# Nanobody mutations at the interface with ribosomal protein uS8

The target was small ribosomal subunit protein uS8 from Candidatus Woykebacteria.

Target sequence: MISDPIADMLTTIKNGYMAKKEVVRVPSSEFKKKLLKKLVDLEYIKSVIVDDSGKKIDIELLYRNSSPGIVRVKRISKPSLRVYVSKKRLPKVSLLSTIILSTPAGLLTAFEARGKGVGGEVICEVW

Starting nanobody, numbered sequentially rather than by an antibody scheme: DVQLVESGGGLVQPGGSLRLSCAASGDTSGIEVMGWYRQAPGKQRELVATIFVSGATYYADSVKGRFTISRDNAKNTVYLQMNSLRPEDTAVYYCNAAKLLEGVRAKNYWGQGTLVTVSS

In silico complex, binder last:
Amino acid sequence: MISDPIADMLTTIKNGYMAKKEVVRVPSSEFKKKLLKKLVDLEYIKSVIVDDSGKKIDIELLYRNSSPGIVRVKRISKPSLRVYVSKKRLPKVSLLSTIILSTPAGLLTAFEARGKGVGGEVICEVW
Amino acid sequence: DVQLVESGGGLVQPGGSLRLSCAASGDTSGIEVMGWYRQAPGKQRELVATIFVSGATYYADSVKGRFTISRDNAKNTVYLQMNSLRPEDTAVYYCNAAKLLEGVRAKNYWGQGTLVTVSS
């Protein structure tokens, strides 16, 4: 079984929302910090802070009128099979979900990647 | 530049209750999270509970249902209500506060600790 810490984190967040938790805790990594900051900026989660040890991240979940900030997650590019797209093959932008890519310009939504004219690795989709 | 002052520790019988307090003073702007950790003799320091400035909480599994963390934002004070205490809760309890830095990094501050002993 190939380890996928990003999928593990996304699952922990989704399960936290399903259990109506206020905060979830995940192991830290540099990529996770960047992705979580993006999710905060997109208002899918409320806040994120790394603990004193540097080894764990505390993720405050976001609820609006008791509705979870994330109802579904999909890991797209995986360690077992990476998914890259060129700017011309970017996923269609949806009003219902957000696709996040890792690009030379940083982590971008498909909408932002289209605007900047860049492609990249398709990391995940969140609803 | 942030000072944390703990109080409320002591000796209590199994099944008893204690309430810990931690007052933050100094440059308290930007504190995002406060919480309690504990360290029993010969063991690593472990998380007990945290509370965000918003009031959102997290509890270690070993204390869920027995301990309640709360905060008074006007006083910059966090509380830990400890009920149904057990001998394994015996530890020095440390208050922690974290300011959010660039990105998601944190500057952490620690109190001196308060001893809680649960014994017959």

All structures and outcomes described here were predicted by computation, and none was measured in an experiment.

## CDR3 and the target helix

The first variant carried R105E in CDR3, where the binder's Arg105 had only grazed target Ile49. The mutation was predicted to stabilize the complex. Glu105 formed a salt bridge with Lys33 on a target helix, although it also lay near the like-charged Glu30. The attraction to the lysine apparently outweighed that repulsion. This variant became the parent, the best design so far and the basis for further mutations.

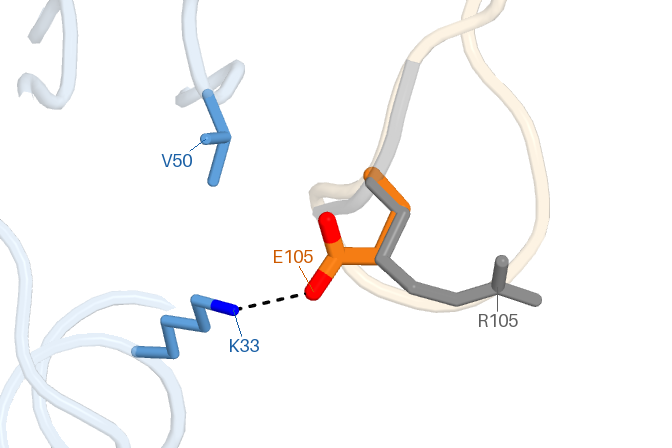
R105E beside target Lys33 and Val50, with the old side chain in gray, the new one in orange and target residues in blue. These views use one predicted model apiece and draw its polar contacts as dashes; the discussion ignores those that don't recur across predictions.

E105Y then exchanged the glutamate that paired with target Lys33 for an aromatic residue. Predicted affinity decreased, and the parent was retained. Tyr105 lay against Lys33 and formed a hydrogen bond with it, but these neutral contacts seemed a poor substitute for a charge pair.

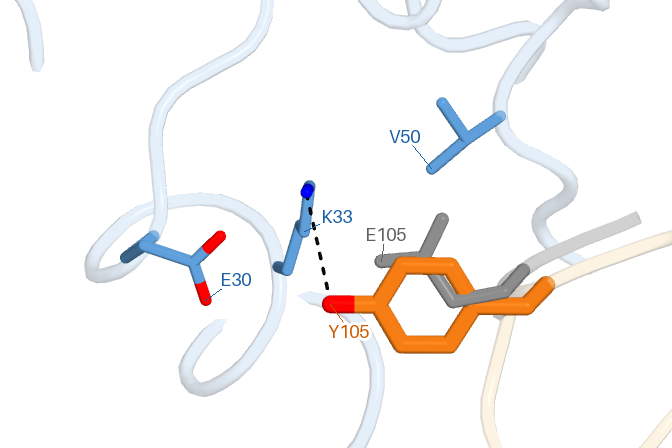
E105Y with target Glu30, Lys33 and Val50.

## CDR2 and the surface around Glu60

In CDR2, Ser54 formed a hydrogen bond with Glu60 on a target strand. The mutation S54T was predicted to be neutral and was not carried forward. Thr54 preserved the hydrogen bond and added some packing against Glu60. The shared hydroxyl was probably what mattered, with the extra methyl group tolerated but of little use.

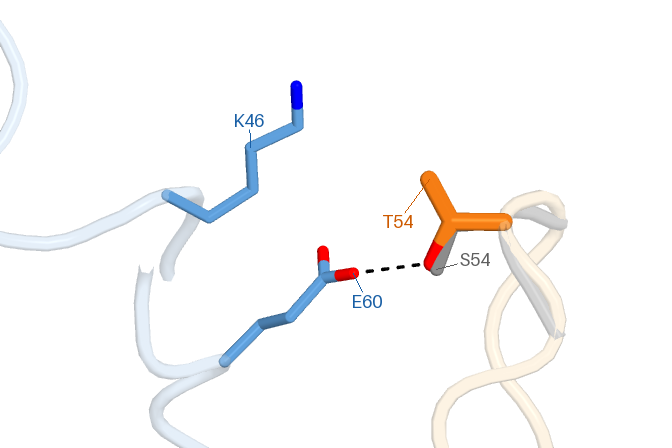
S54T with target Lys46 and Glu60.

G55H placed a ring at the next binder position, where glycine had made only marginal contact with target Glu22. Predicted binding was unchanged, so Gly55 stayed. His55 was just as peripheral to Glu22, suggesting that a side chain here had little target surface within reach.

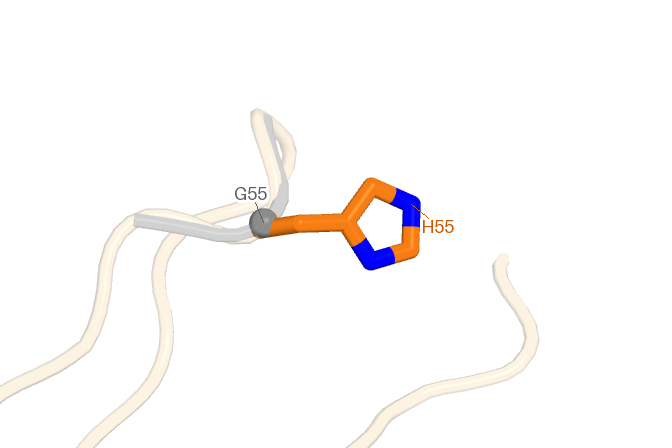
Close-up of G55H, with no target residue near enough to be drawn.

S54V returned to the binder serine that was hydrogen-bonded to target Glu60. The result was a large predicted loss, and the variant was discarded. No reliable binding pose was obtained, so its contacts could not be assessed. Valine closely resembles the tolerated threonine in shape but has a methyl group in place of the hydroxyl. The comparison suggested that the Glu60 carboxylate needed a hydrogen-bond donor at this position.

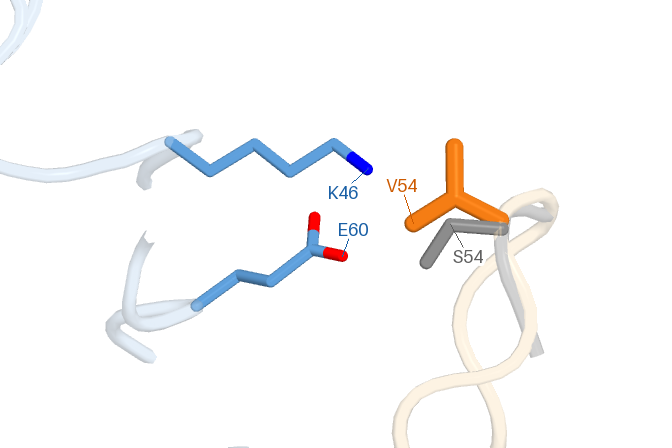
S54V overlaid on the parent's pose, with target Lys46 and Glu60.

A56V enlarged the binder's Ala56, which rested against target Glu22 and Glu60. This mutation was predicted to be strongly deleterious and was dropped. The complex could not be modelled with confidence. One plausible explanation was that a branched, nonpolar side chain crowded a space suited to a methyl group and disturbed the neighboring hydrogen bonds.

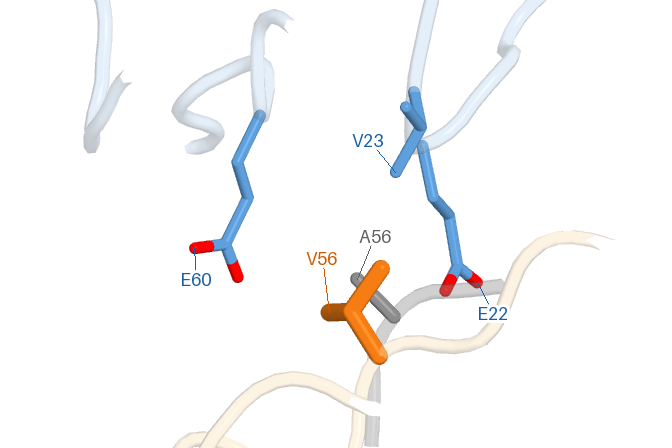
A56V with target Glu22, Val23 and Glu60.

Further along CDR2, Y58R replaced a tyrosine that lay across target Val23 and Arg25. Predicted affinity fell sharply, and Tyr58 was kept. Arg58 still touched Arg25, but it brought positive charges together and no longer covered Val23. Other contacts also disappeared: binder Leu47 with target Arg25, binder Phe52 with target Asp58, and binder Val104 with target Val50. Repulsion and the loss of aromatic packing may together have shifted the wider interface.

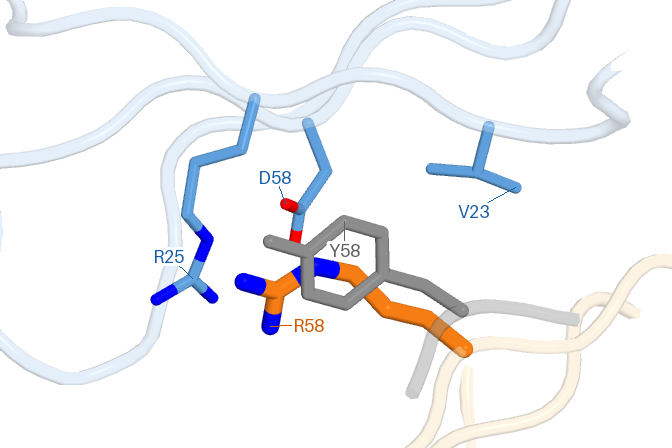
Y58R with target Val23, Arg25 and Asp58.

## The Lys33 contact and the CDR2 turn

E105D shortened the CDR3 side chain that bridged to target Lys33 and sat near target Glu30. Predicted affinity was essentially the same, and the parent kept Glu105. Asp105 maintained the salt bridge and was no longer close to Glu30, while binder Val104 lost its packing on target Val50. These smaller changes may have offset one another. Across arginine, tyrosine, glutamate and aspartate, negative charge appeared more important than side-chain length.

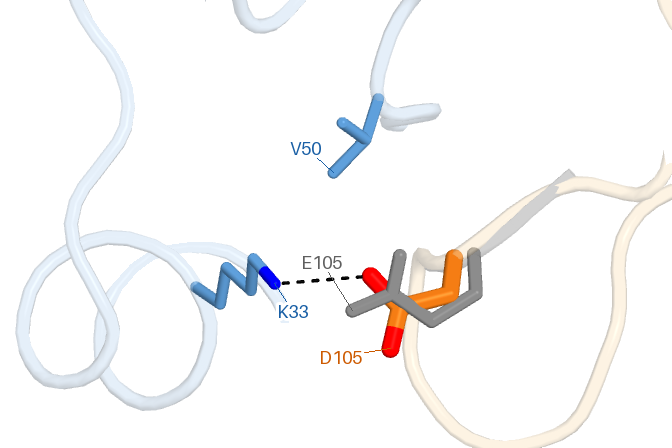
E105D with target Lys33 and Val50.

G55N introduced an amide in CDR2, in place of the glycine at the fringe of target Glu22. It produced neither a predicted gain nor a predicted loss and was not adopted. Like histidine, asparagine only brushed Glu22, supporting the view that this position contributed little directly to the interface.

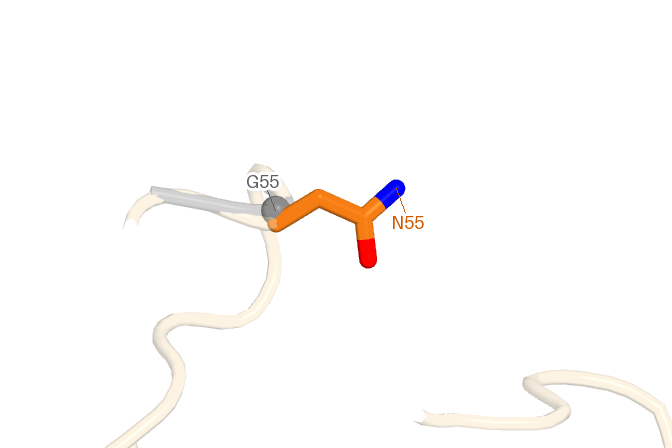
Close-up of G55N, which had no target residue within drawing range.

The next variant combined F52P and A56G. In the parent, Phe52 spanned target Val23, Ile49, Asp58 and Glu60, and Ala56 contacted target Glu22 and Glu60. The pair was predicted to destabilize the complex severely, and neither mutation was kept. The variant had no dependable pose. Both mutations removed packing surface and could have altered the loop, since proline restricts the backbone and glycine loosens it. Their separate contributions could not be determined from this variant.

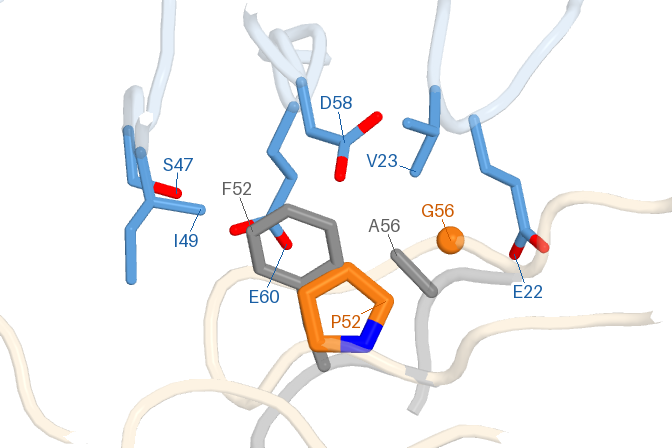
F52P and A56G superimposed on the parent's pose, with target Glu22, Val23, Ser47, Ile49, Asp58 and Glu60.

## CDR3 along the Ile49 strand and Asp52 loop

L100T put a smaller, more polar residue in place of Leu100, which packed against target Ile49. Predicted binding was reduced, and the leucine remained. Thr100 scarcely reached Ile49, so lost hydrophobic contact was a possible cause, although one comparison could not establish it.

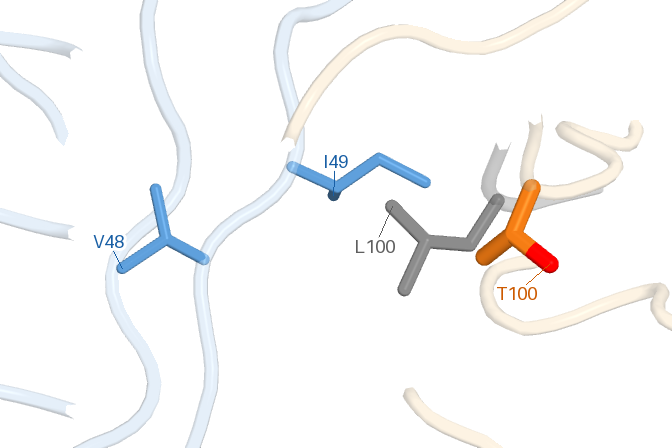
L100T with target Val48 and Ile49.

N108H altered the binder's Asn108, which in the parent rested against Asp52 in a target loop. The mutation was predicted to be beneficial. His108 formed hydrogen bonds to the target backbone at Val50 and Asp52 and packed against both Asp51 and Asp52. The imidazole ring probably suited this loop because it offered polar nitrogens together with a flat packing surface. The variant, carrying R105E and N108H, became the new parent.

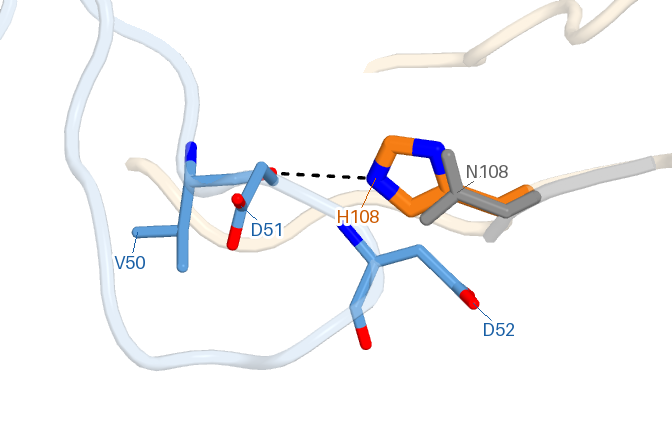
N108H with target Val50, Asp51 and Asp52.

On this parent, L100S again replaced the leucine that contacted target Ile49. The mutation was predicted to be neutral, and Leu100 was retained. Ser100 had as little contact with Ile49 as threonine had, so the contacts did not explain the different outcomes. His108 may have made the leucine more dispensable, or the branching of threonine may have been unfavorable in itself. Because the parents differed, these possibilities could not be separated.

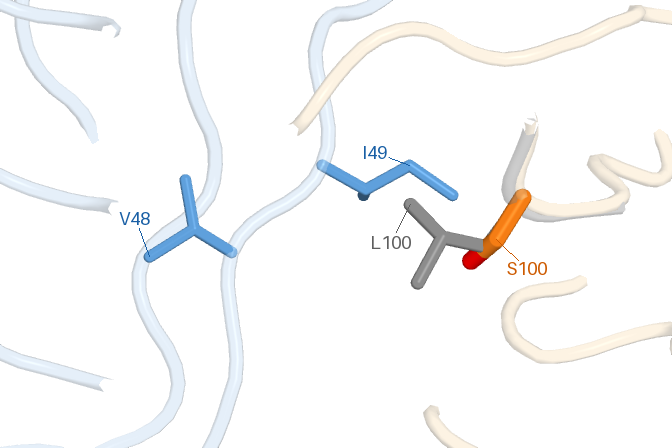
L100S with target Val48 and Ile49.

V104Y enlarged a CDR3 residue that sat among target Lys33, Lys37, Val48 and Val50 and shared a backbone hydrogen bond with Val50. The outcome was a predicted loss, leaving the parent in place. Tyr104 preserved the backbone bond and the contacts with Lys37 and Val48, but no longer packed on Lys33 or Val50. The compact valine seemingly fitted between the helix and the strand better than a long aromatic side chain did.

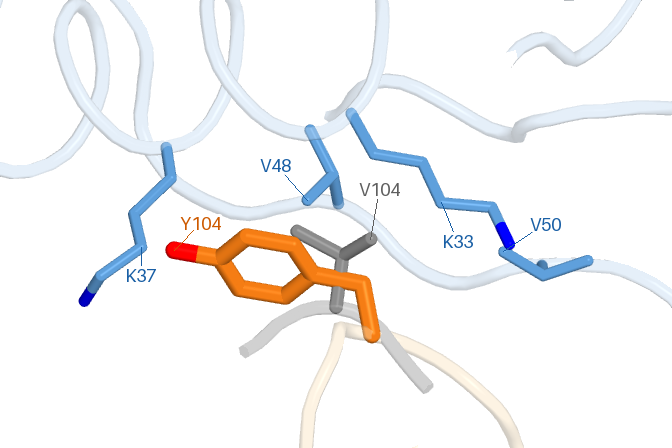
V104Y with target Lys33, Lys37, Val48 and Val50.

## CDR1 and CDR2 over the target sheet

F52G removed the binder's aromatic ring from target Val23, Ile49, Asp58 and Glu60. Predicted binding was greatly reduced, and Phe52 was kept. No well-defined pose emerged. With Ala56 intact, this variant showed that replacing Phe52 alone could undo the modelled complex, probably because its ring covered the hydrophobic patch formed by Val23 and Ile49. That fitted the F52P and A56G result but left the effect of A56G unknown.

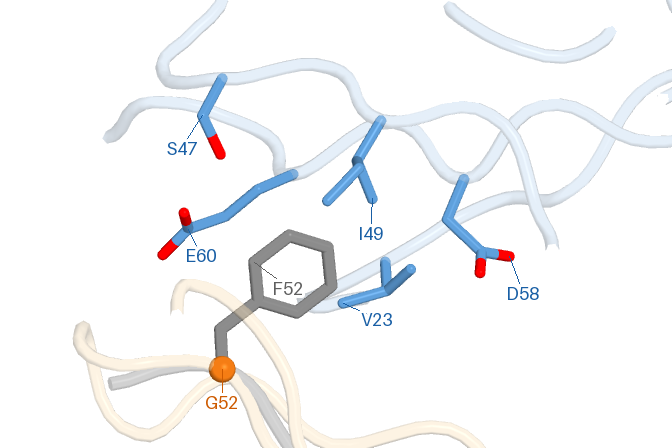
F52G placed on the parent's pose, with target Val23, Ser47, Ile49, Asp58 and Glu60.

E32L in CDR1 was combined with T50L in CDR2. Neither Glu32 nor Thr50 made a persistent target contact in the parent, although in the starting design Glu32 had touched target Ile49 and lain near the like-charged Glu60. Predicted affinity increased, and both mutations were carried forward. Leu32 packed on target Ser47 and Ile49, and Leu50 reached target Asp58, while binder Val104 lost its packing on target Val50. Broader coverage of the sheet and removal of a negative charge near an acidic surface were plausible reasons, but the gain could not be assigned to either mutation alone.

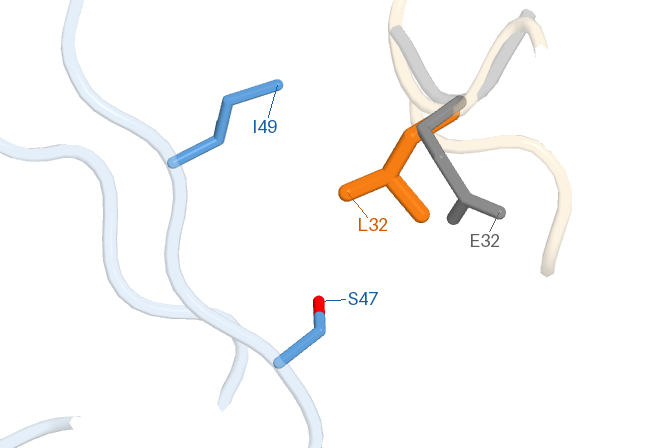
E32L with target Ser47 and Ile49.

## The complete interface

The best design overall carried E32L, T50L, R105E and N108H. Its predicted binding was far better than that of the starting nanobody, and its interface was modelled with confidence.

Final sequence: DVQLVESGGGLVQPGGSLRLSCAASGDTSGILVMGWYRQAPGKQRELVALIFVSGATYYADSVKGRFTISRDNAKNTVYLQMNSLRPEDTAVYYCNAAKLLEGVEAKHYWGQGTLVTVSS

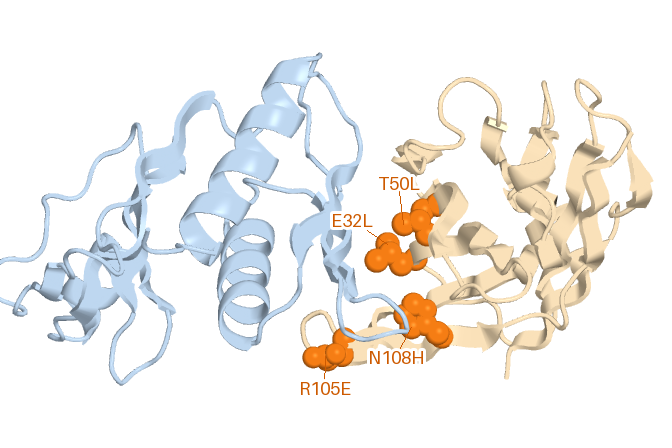
The final complex, with the target in pale blue, the binder in pale orange and the side chains that differ from the start as orange spheres.

On the target sheet, the predictions favored nonpolar coverage of Val23 and Ile49. The binder's Phe52 contacted both, with Tyr58 on Val23 and Arg25, and Leu32, Leu100 and Ala106 around Ile49. Leu50 extended the packing to target Asp58, though it was tested only together with Leu32. Compact Val104 was preferred to tyrosine between the strand and the helix.

Around this core, the predictions favored specific polar partners: a hydroxyl at binder position 54 for target Glu60, an acidic residue at 105 for target Lys33, and histidine at 108 for the target backbone at Val50 and Asp52. In the final model, binder Thr57 also formed hydrogen bonds with target Glu22, and framework residues Arg45 and Trp110 engaged target Asp52, but these positions were not varied. Position 55 tolerated both replacements tried, and the need for leucine at 100 remained uncertain.

The changes most strongly disfavored by the predictions all lay in the binder's CDR2: removing the ring at 52, losing the hydroxyl at 54, enlarging Ala56 to valine, and placing a positive charge at 58 beside target Arg25.